The target is a DUF721 domain-containing protein from Barnesiella, possibly just one domain of it: MQRKETQSIGDILDEILQTQKLDIGLDGARARQAWQETMGEVVAQYTEQLSYEKGTLIVTLTSAILRNELFMCRSQIIQKLNDKIGRQTIQNIIFK

The starting design is a helical minibinder of 85 residues: SLFDFEELKNMSDKDLLKKAIEKAIKEYEEIKGKKLSSDDKKIIKNQFKELAKILSKYEDLSNEQKALAFQKFAGMIMEEVKKQQ

This is the structural model for those sequences.
């Protein structure tokens, strides 16, 4: 794939933000780091995307079995993530 | 812009990243009017480290292009900070 003629640095940044691999908000960045540090390598491998908006962490998982297991533990996960962050950043999680 | 062109041409990737992080933290603190905690500084550092990792996958980015990417990313962060005030 040729990148020479079709992408500016602005386009590259927009693409990175669209794929939700990078957060511009501090609360979103806190939530992403807490997810990576708390949930472990296996869950991280199945985590396709993370996004954060106004207290809600949206997690896209590639395993339906893992998604169901994590949904049943949602309140415990919220508590663990906020404990890691040190503040009540996450109020809800949506698993997709 | 935040970077001198002559300085940029001679910087290593690590020096460029370090300078971008230092400038971003300073700007954030100026906008908020207070010092960031060490934990929040670590979060900002990791944001820039992740951007640097992603940029390294693009094989023909010059130091000028990388500096511009860091500068634009910092600008996006600061606009978000201003909106939340």
């Amino acid at each position: 794939m040729q990148r020479k003629e079709t992408q500016s640095i602005g386009d590259i940044l927009d693409e990175i933000l669209q794929t939700q691999k990078l957060d511009i908000g501090l609360d979103g960045a806190r939530a992403r780091q807490a997810w990576q540090e708390t949930m472990g390598e296996v869950v991280a491998q199945y985590t396709e995307q993370l996004s954060y908006e106004k207290g809600t962490l949206i997690v896209t998982l590639t395993s339906a079995i893992l998604r169901n297991e994590l949904f049943m533990c949602r309140s415990q996960i919220i508590q663990k993530l906020n404990d890691k962050i040190g503040r009540q950043t996450i109020q809800n999680i949506i698993f997709k | 812009s935040l970077f001198d062109f002559e300085e940029l041409k001679n910087m290593s990737d690590k020096d460029l990243l370090k300078k971008a992080i230092e400038k971003a933290i300073k700007e954030y603190e100026e906008i908020k009017g207070k010092k960031l905690s060490s934990d929040d500084k670590k979060i900002i550092k990791n944001q820039f480290k992740e951007l640097a990792k992603i940029l390294s996958k693009y094989e023909d980015l010059s130091n000028e292009q990388k500096a511009l990417a860091f500068q634009k990313f910092a600008g996006m962060i600061m606009e978000e900070v201003k909106k939340q005030q």

The site begins on a target helix bearing the hydrophobic I9, I12, L13, I16 and L17. It runs through a loop containing L22, D23 and I24 to a second helix presenting L26, A29, R30, Q33 and E37, with R87 nearby. The binder meets it mostly with helices 3 and 4 and the loop between them.

All structures and binding effects here are computed, and none is measured. Each trial edits the best design so far, which we call the parent sequence.

How is binding affected by Y58→R/Q65→N/K72→L?

Result: Very negatively, by prediction, and the parent sequence stays. The binder's loop residue Y58 lies against the target's R3 and I12. On helix 4, Q65 rests on target I9, and K72 grazes I9, G10 and L13. The variant cannot be placed reliably on the target, and we cannot tell which edit is responsible.

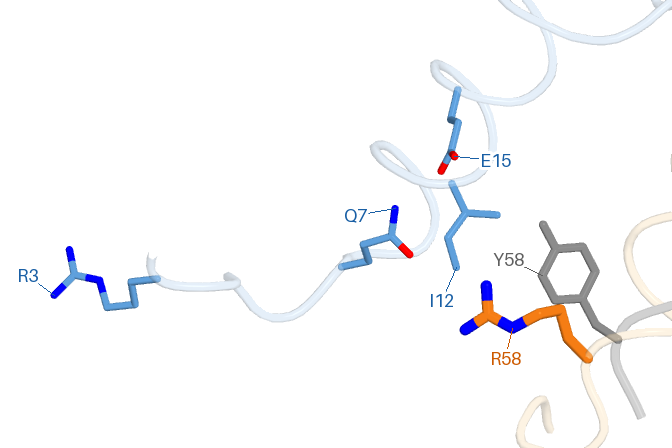
Y58→R beside target R3, Q7, I12 and E15, with the old side chain gray, the new one orange and target residues blue, as in all the close-ups. The close-ups each come from a single predicted structure, whose polar contacts are dashed; the text counts only contacts that most of the models share.

If I77→M were made, would you expect a stronger or weaker binder?

Result: Stronger, in the model, so M77 joins the parent sequence. Both side chains contact the target's I24 from helix 4, but now the binder's M76 also reaches I24, and F73 reaches target D23. Unbranched, flexible methionine may let this helix settle more snugly against the target loop.

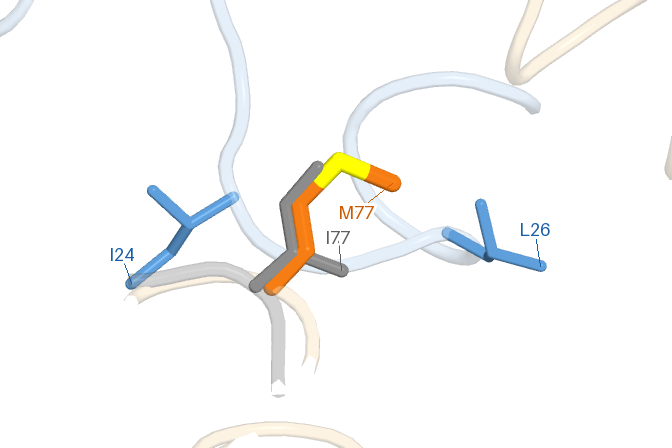
I77→M with target I24 and L26.

Is binding enhanced by D40→E/Y58→F/E80→M?

Result: No, predicted binding is greatly diminished, and the edits are dropped. On helix 3, D40 touches the target's L26 and forms salt bridges with R30 and R87. Glutamate keeps the charge but moves it outward. Meanwhile Y58 loses its hydroxyl, and E80, beside target I24, loses its charge. No trustworthy complex emerges to separate these effects.

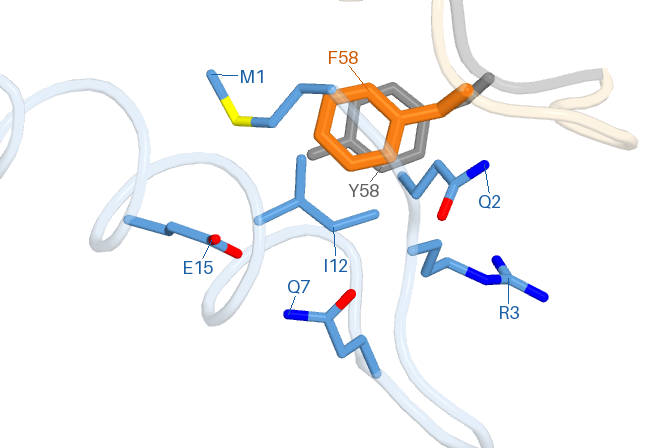
Y58→F laid onto the parent's pose, with target M1, Q2, R3, Q7, I12 and E15.

Could you tell me whether Y58→R alone is likely to hurt the interaction?

Result: Yes, it is predicted to hurt, so Y58 stays. Tyrosine lies against the target's M1, R3 and I12, whereas arginine keeps only I12. The binder's N46 also loses its hydrogen bond to target Q33, and contact with L13 passes from M76 to L51. A flat ring probably covers this patch better than a positive chain placed near the target's own R3.

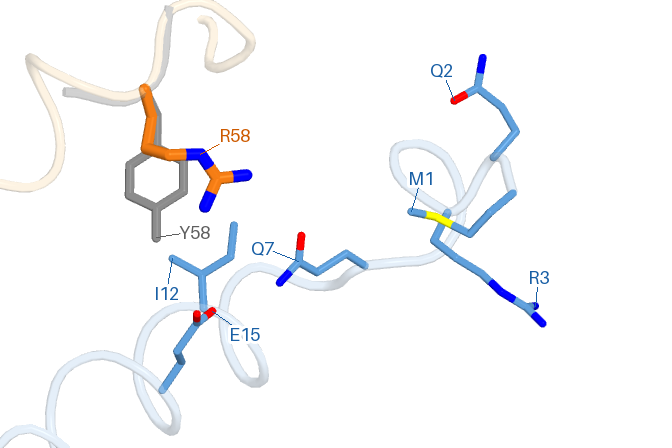
Y58→R with target M1, Q2, R3, Q7, I12 and E15.

Would A69→E/K72→R strengthen the binder's grip?

Result: No, the modelled grip weakens, and neither edit is kept. Both sit on helix 4. Where K72 simply rests on the target's G10, R72 adds a hydrogen bond to that backbone, contact with L13 and a salt bridge to D14. But E69 puts a charge against the hydrophobic target I9, which the binder's L68 no longer touches. The D40 bridge to target R87 and the N46 bond to target Q33 also go. New polar contacts need not add up to a better interface.

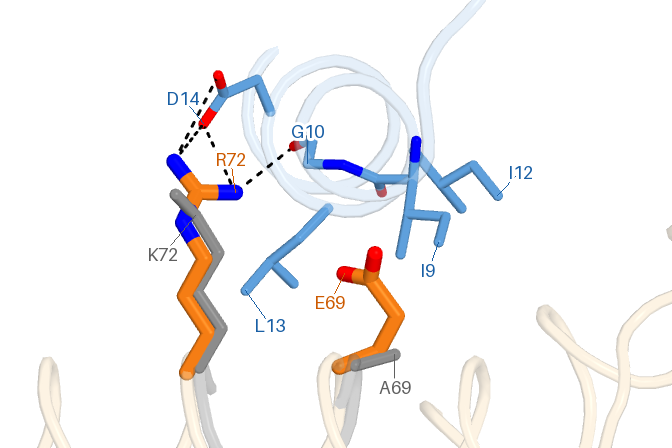
K72→R and A69→E with target I9, G10, I12, L13 and D14.

Before Y28→E/K57→W goes on an order sheet, does it hurt binding?

Result: Yes, computed binding suffers badly, and we keep the parent sequence. Y28 reaches from helix 2 to the target's L26, while K57, on helix 3, only brushes target M1. The variant finds no dependable binding position. Replacing a ring with a charge beside leucine is a plausible cause, though the bulky tryptophan could also contribute.

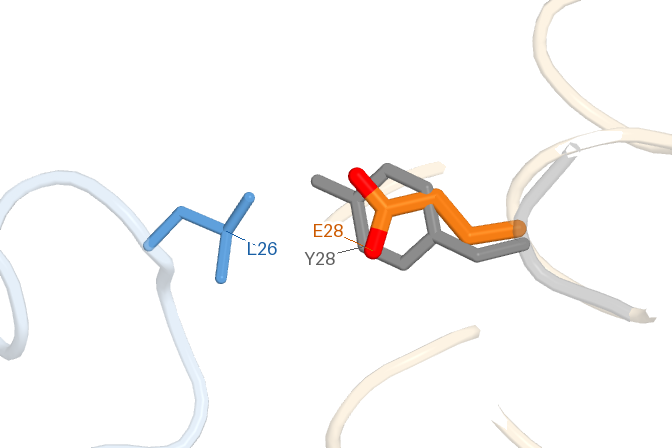
Y28→E laid onto the parent's pose, with target L26.

How is binding affected by F73→P?

Result: Very negatively, the model says, so F73 stays. From helix 4, its ring sits among the target's L13, L17, L22, D23 and I24. With proline, no credible complex is predicted. Proline removes most of that hydrophobic bulk and lacks the backbone NH that a helix uses for hydrogen bonding, so both packing and fold may suffer.

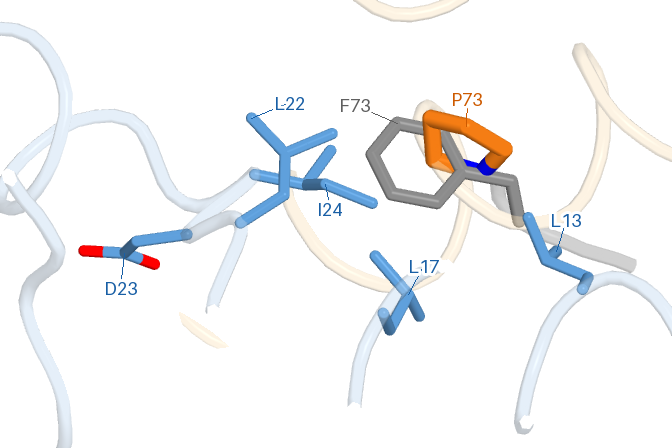
F73→P with target L13, L17, L22, D23 and I24.

With D40→S/K72→N, would you expect a stronger or weaker binder?

Result: Much weaker, by prediction, and the pair is discarded. The variant's placement is too uncertain to read contacts from. Serine cannot replace the salt bridges from D40 to the target's R30 and R87, which is a likely cost, but shortening K72 beside target G10 may matter too.

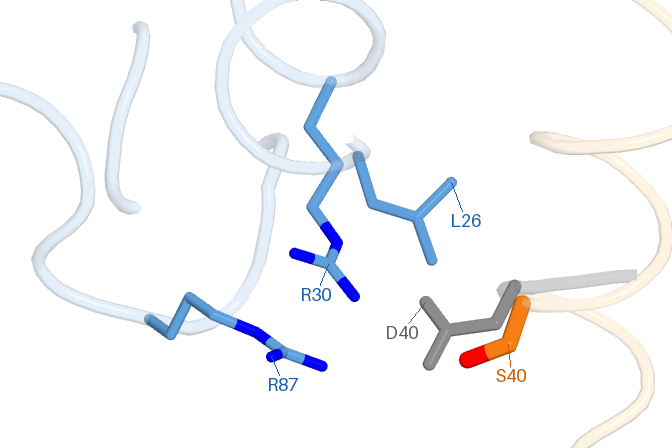
D40→S laid onto the parent's pose, with target L26, R30 and R87.

Does Q47→M/E80→I enhance binding?

Result: No, it sharply diminishes predicted binding, and the parent sequence stands. Q47, on helix 3, touches the target's A29 and hydrogen-bonds to the backbone of D23, a bond that methionine's side chain cannot donate. Isoleucine at 80 replaces an acid near target I24 with a branched hydrophobe. Without a reliable complex, either edit could be at fault.

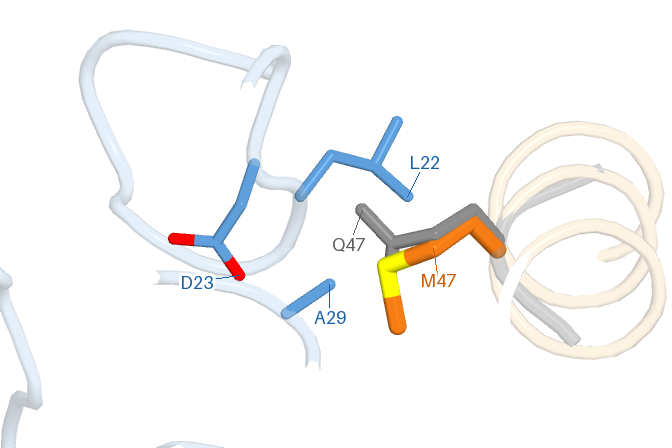
Q47→M laid onto the parent's pose, with target L22, D23 and A29.

Is I43→M likely to hurt the interaction?

Result: No, the predicted interaction stays about the same, and the edit is not adopted. I43, on helix 3, contacts the target's L26, A29, R30 and Q33. Methionine keeps only A29 and R30, while the binder's I44 picks up L26, perhaps compensating. The N46 bond to target Q33 disappears here too, so its loss need not be costly.

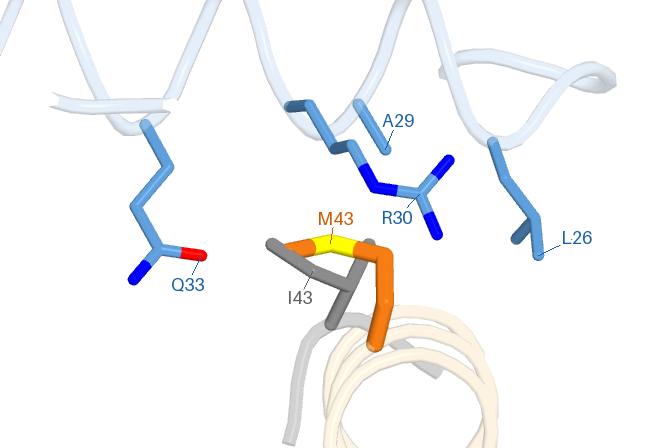
I43→M with target L26, A29, R30 and Q33.

Would Q47→N/K72→L tighten the grip on the target?

Result: No, the computed grip weakens greatly, and both edits are set aside. Asparagine keeps the amide of Q47 but is a carbon shorter, so it may fall short of the target's D23 backbone. Leucine removes the charge beside target G10. The variant has no well-defined placement, so the blame remains unassigned.

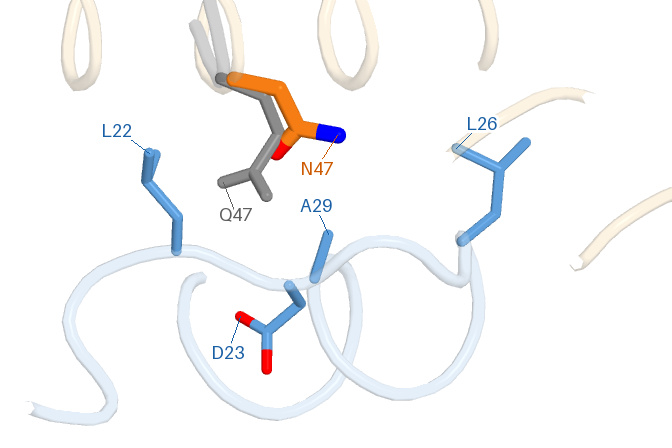
Q47→N laid onto the parent's pose, with target L22, D23, L26 and A29.

Before anyone orders E50→H/Y58→F, does it hurt binding?

Result: Yes, predicted binding suffers heavily, and the parent sequence is unchanged. On helix 3, H50 keeps the contact E50 makes with the target's L22, and it also touches K21 and hydrogen-bonds to its backbone. F58 keeps target I12 but trades M1 and R3 for Q2. Farther off, the binder's D40 loses target R87, and I43 and N46 lose Q33. These shifts do not readily explain so large a drop.

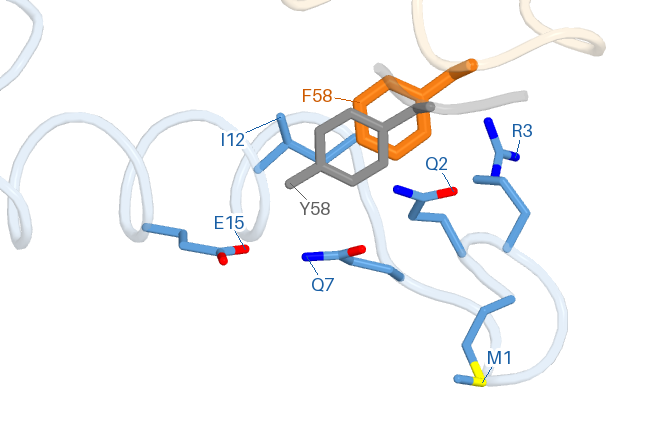
Y58→F with target M1, Q2, R3, Q7, I12 and E15.

What does D40→Q/K72→S do to binding?

Result: It lowers predicted binding severely, so neither edit goes forward. Glutamine offers the target's R30 and R87 no negative charge, and serine offers G10 little surface. Again no convincing complex forms. Glutamate, serine and glutamine at 40 have all fared badly, which suggests that both the charge and the length of aspartate matter, although each came with other edits.

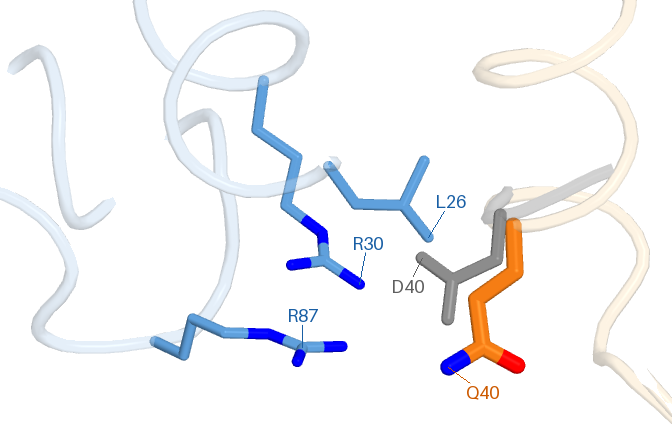
D40→Q laid onto the parent's pose, with target L26, R30 and R87.

If I44→F/F73→I were made, would the binder be stronger or weaker?

Result: Much weaker, as modelled, and we keep the parent sequence. On helix 3, F44 rests on the target's L26, which I44 only skims. But I73 holds just target L13 and L22, giving up L17, D23 and I24. The binder's M76 also loses L13, and its K57 comes near the like-charged target K21. Together with the proline result, this suggests that the pocket favors a large ring at 73, though F44 may share the blame.

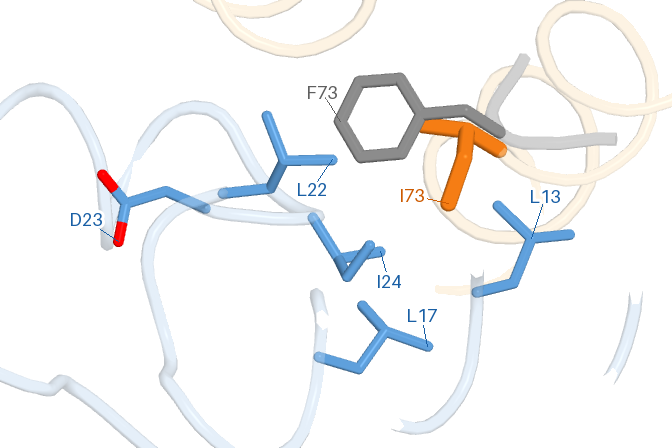
F73→I with target L13, L17, L22, D23 and I24.

Is binding enhanced by I43→V/I54→M/K72→L?

Result: Yes, predicted binding is enhanced, and all three edits enter the parent sequence. The smaller V43 still touches the target's L26, A29 and R30. On helix 3, M54 keeps target I16 and extends to T19 and K21, while L72 shifts from target G10 to the hydrophobic L13. The binder's L55 and Y58 also gain I16, and Y58 hydrogen-bonds to target E15. Fuller coverage of this helix is a plausible explanation, but no single edit can claim the credit. Notice that K72→L also appeared in two very poor variants, so an edit's company matters.

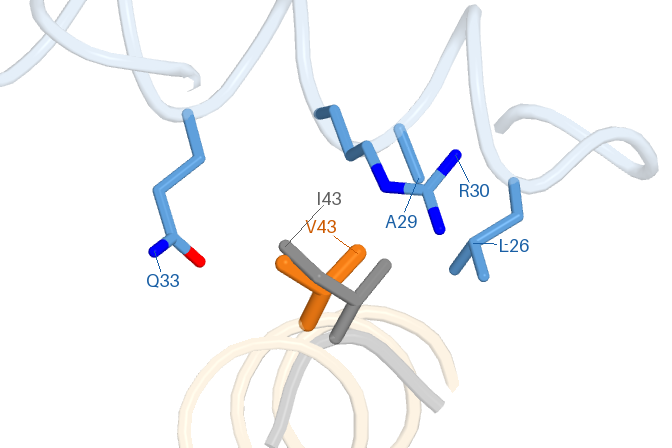
I43→V with target L26, A29, R30 and Q33.

Could you tell me whether K42→R/E80→D is likely to hurt the interaction?

Result: No, it is predicted to help, and both edits are kept. On helix 3, K42 hardly reaches the target's Q33 and E37, whereas R42 forms a salt bridge with E37. D80, like E80, stays at the fringe near target I24 and G25, now also brushing L26. The new bridge is the likelier source of the gain, though the edits are not tested separately.

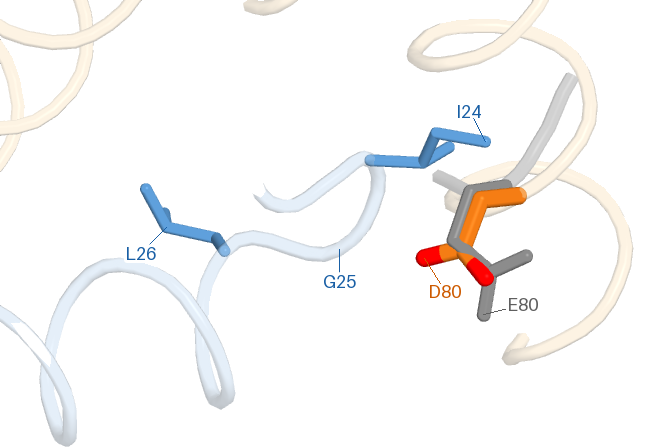
E80→D with target I24, G25 and L26.

That variant is the best overall. It carries K42→R/I43→V/I54→M/K72→L/I77→M/E80→D, has a confidently modelled interface, and is predicted to bind far better than the starting design: SLFDFEELKNMSDKDLLKKAIEKAIKEYEEIKGKKLSSDDKRVIKNQFKELAKMLSKYEDLSNEQKALAFQLFAGMMMEDVKKQQ

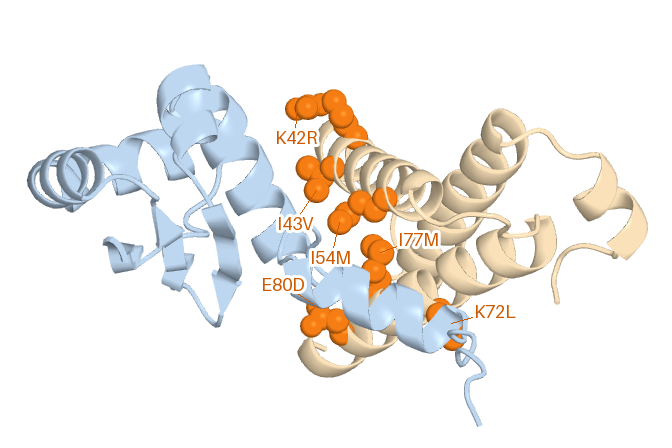
The whole final complex, with the target pale blue, the binder pale orange and the side chains that differ from the start as orange spheres.

So what does this target want from a binder? The predictions favor broad hydrophobic cover over its first helix and the following loop. The binder's F73 and M76 lie against target L13 and L17, with M76 and M77 on I24, and L51, M54 and L55 around I16. Tyrosine at binder position 58 covers target I12 and I16 and bonds to E15, while the nonpolar L61, L68 and A69 cover I9.

Along the target's second helix, the predictions favor Y28, I44 and an aliphatic side chain at 43 around L26, bordered by well-placed polar groups. These are aspartate at 40 for target R30 and R87, arginine at 42 for E37, and glutamine at 47 for the D23 backbone. Much of the support for these choices comes from combined edits.

The predictions disfavor proline or a smaller side chain at binder position 73, arginine at 58, and new charges against target I9 or L26. They also call for caution with seemingly conservative swaps at 40, 47 and 58, and with any added contact that comes at the expense of existing ones.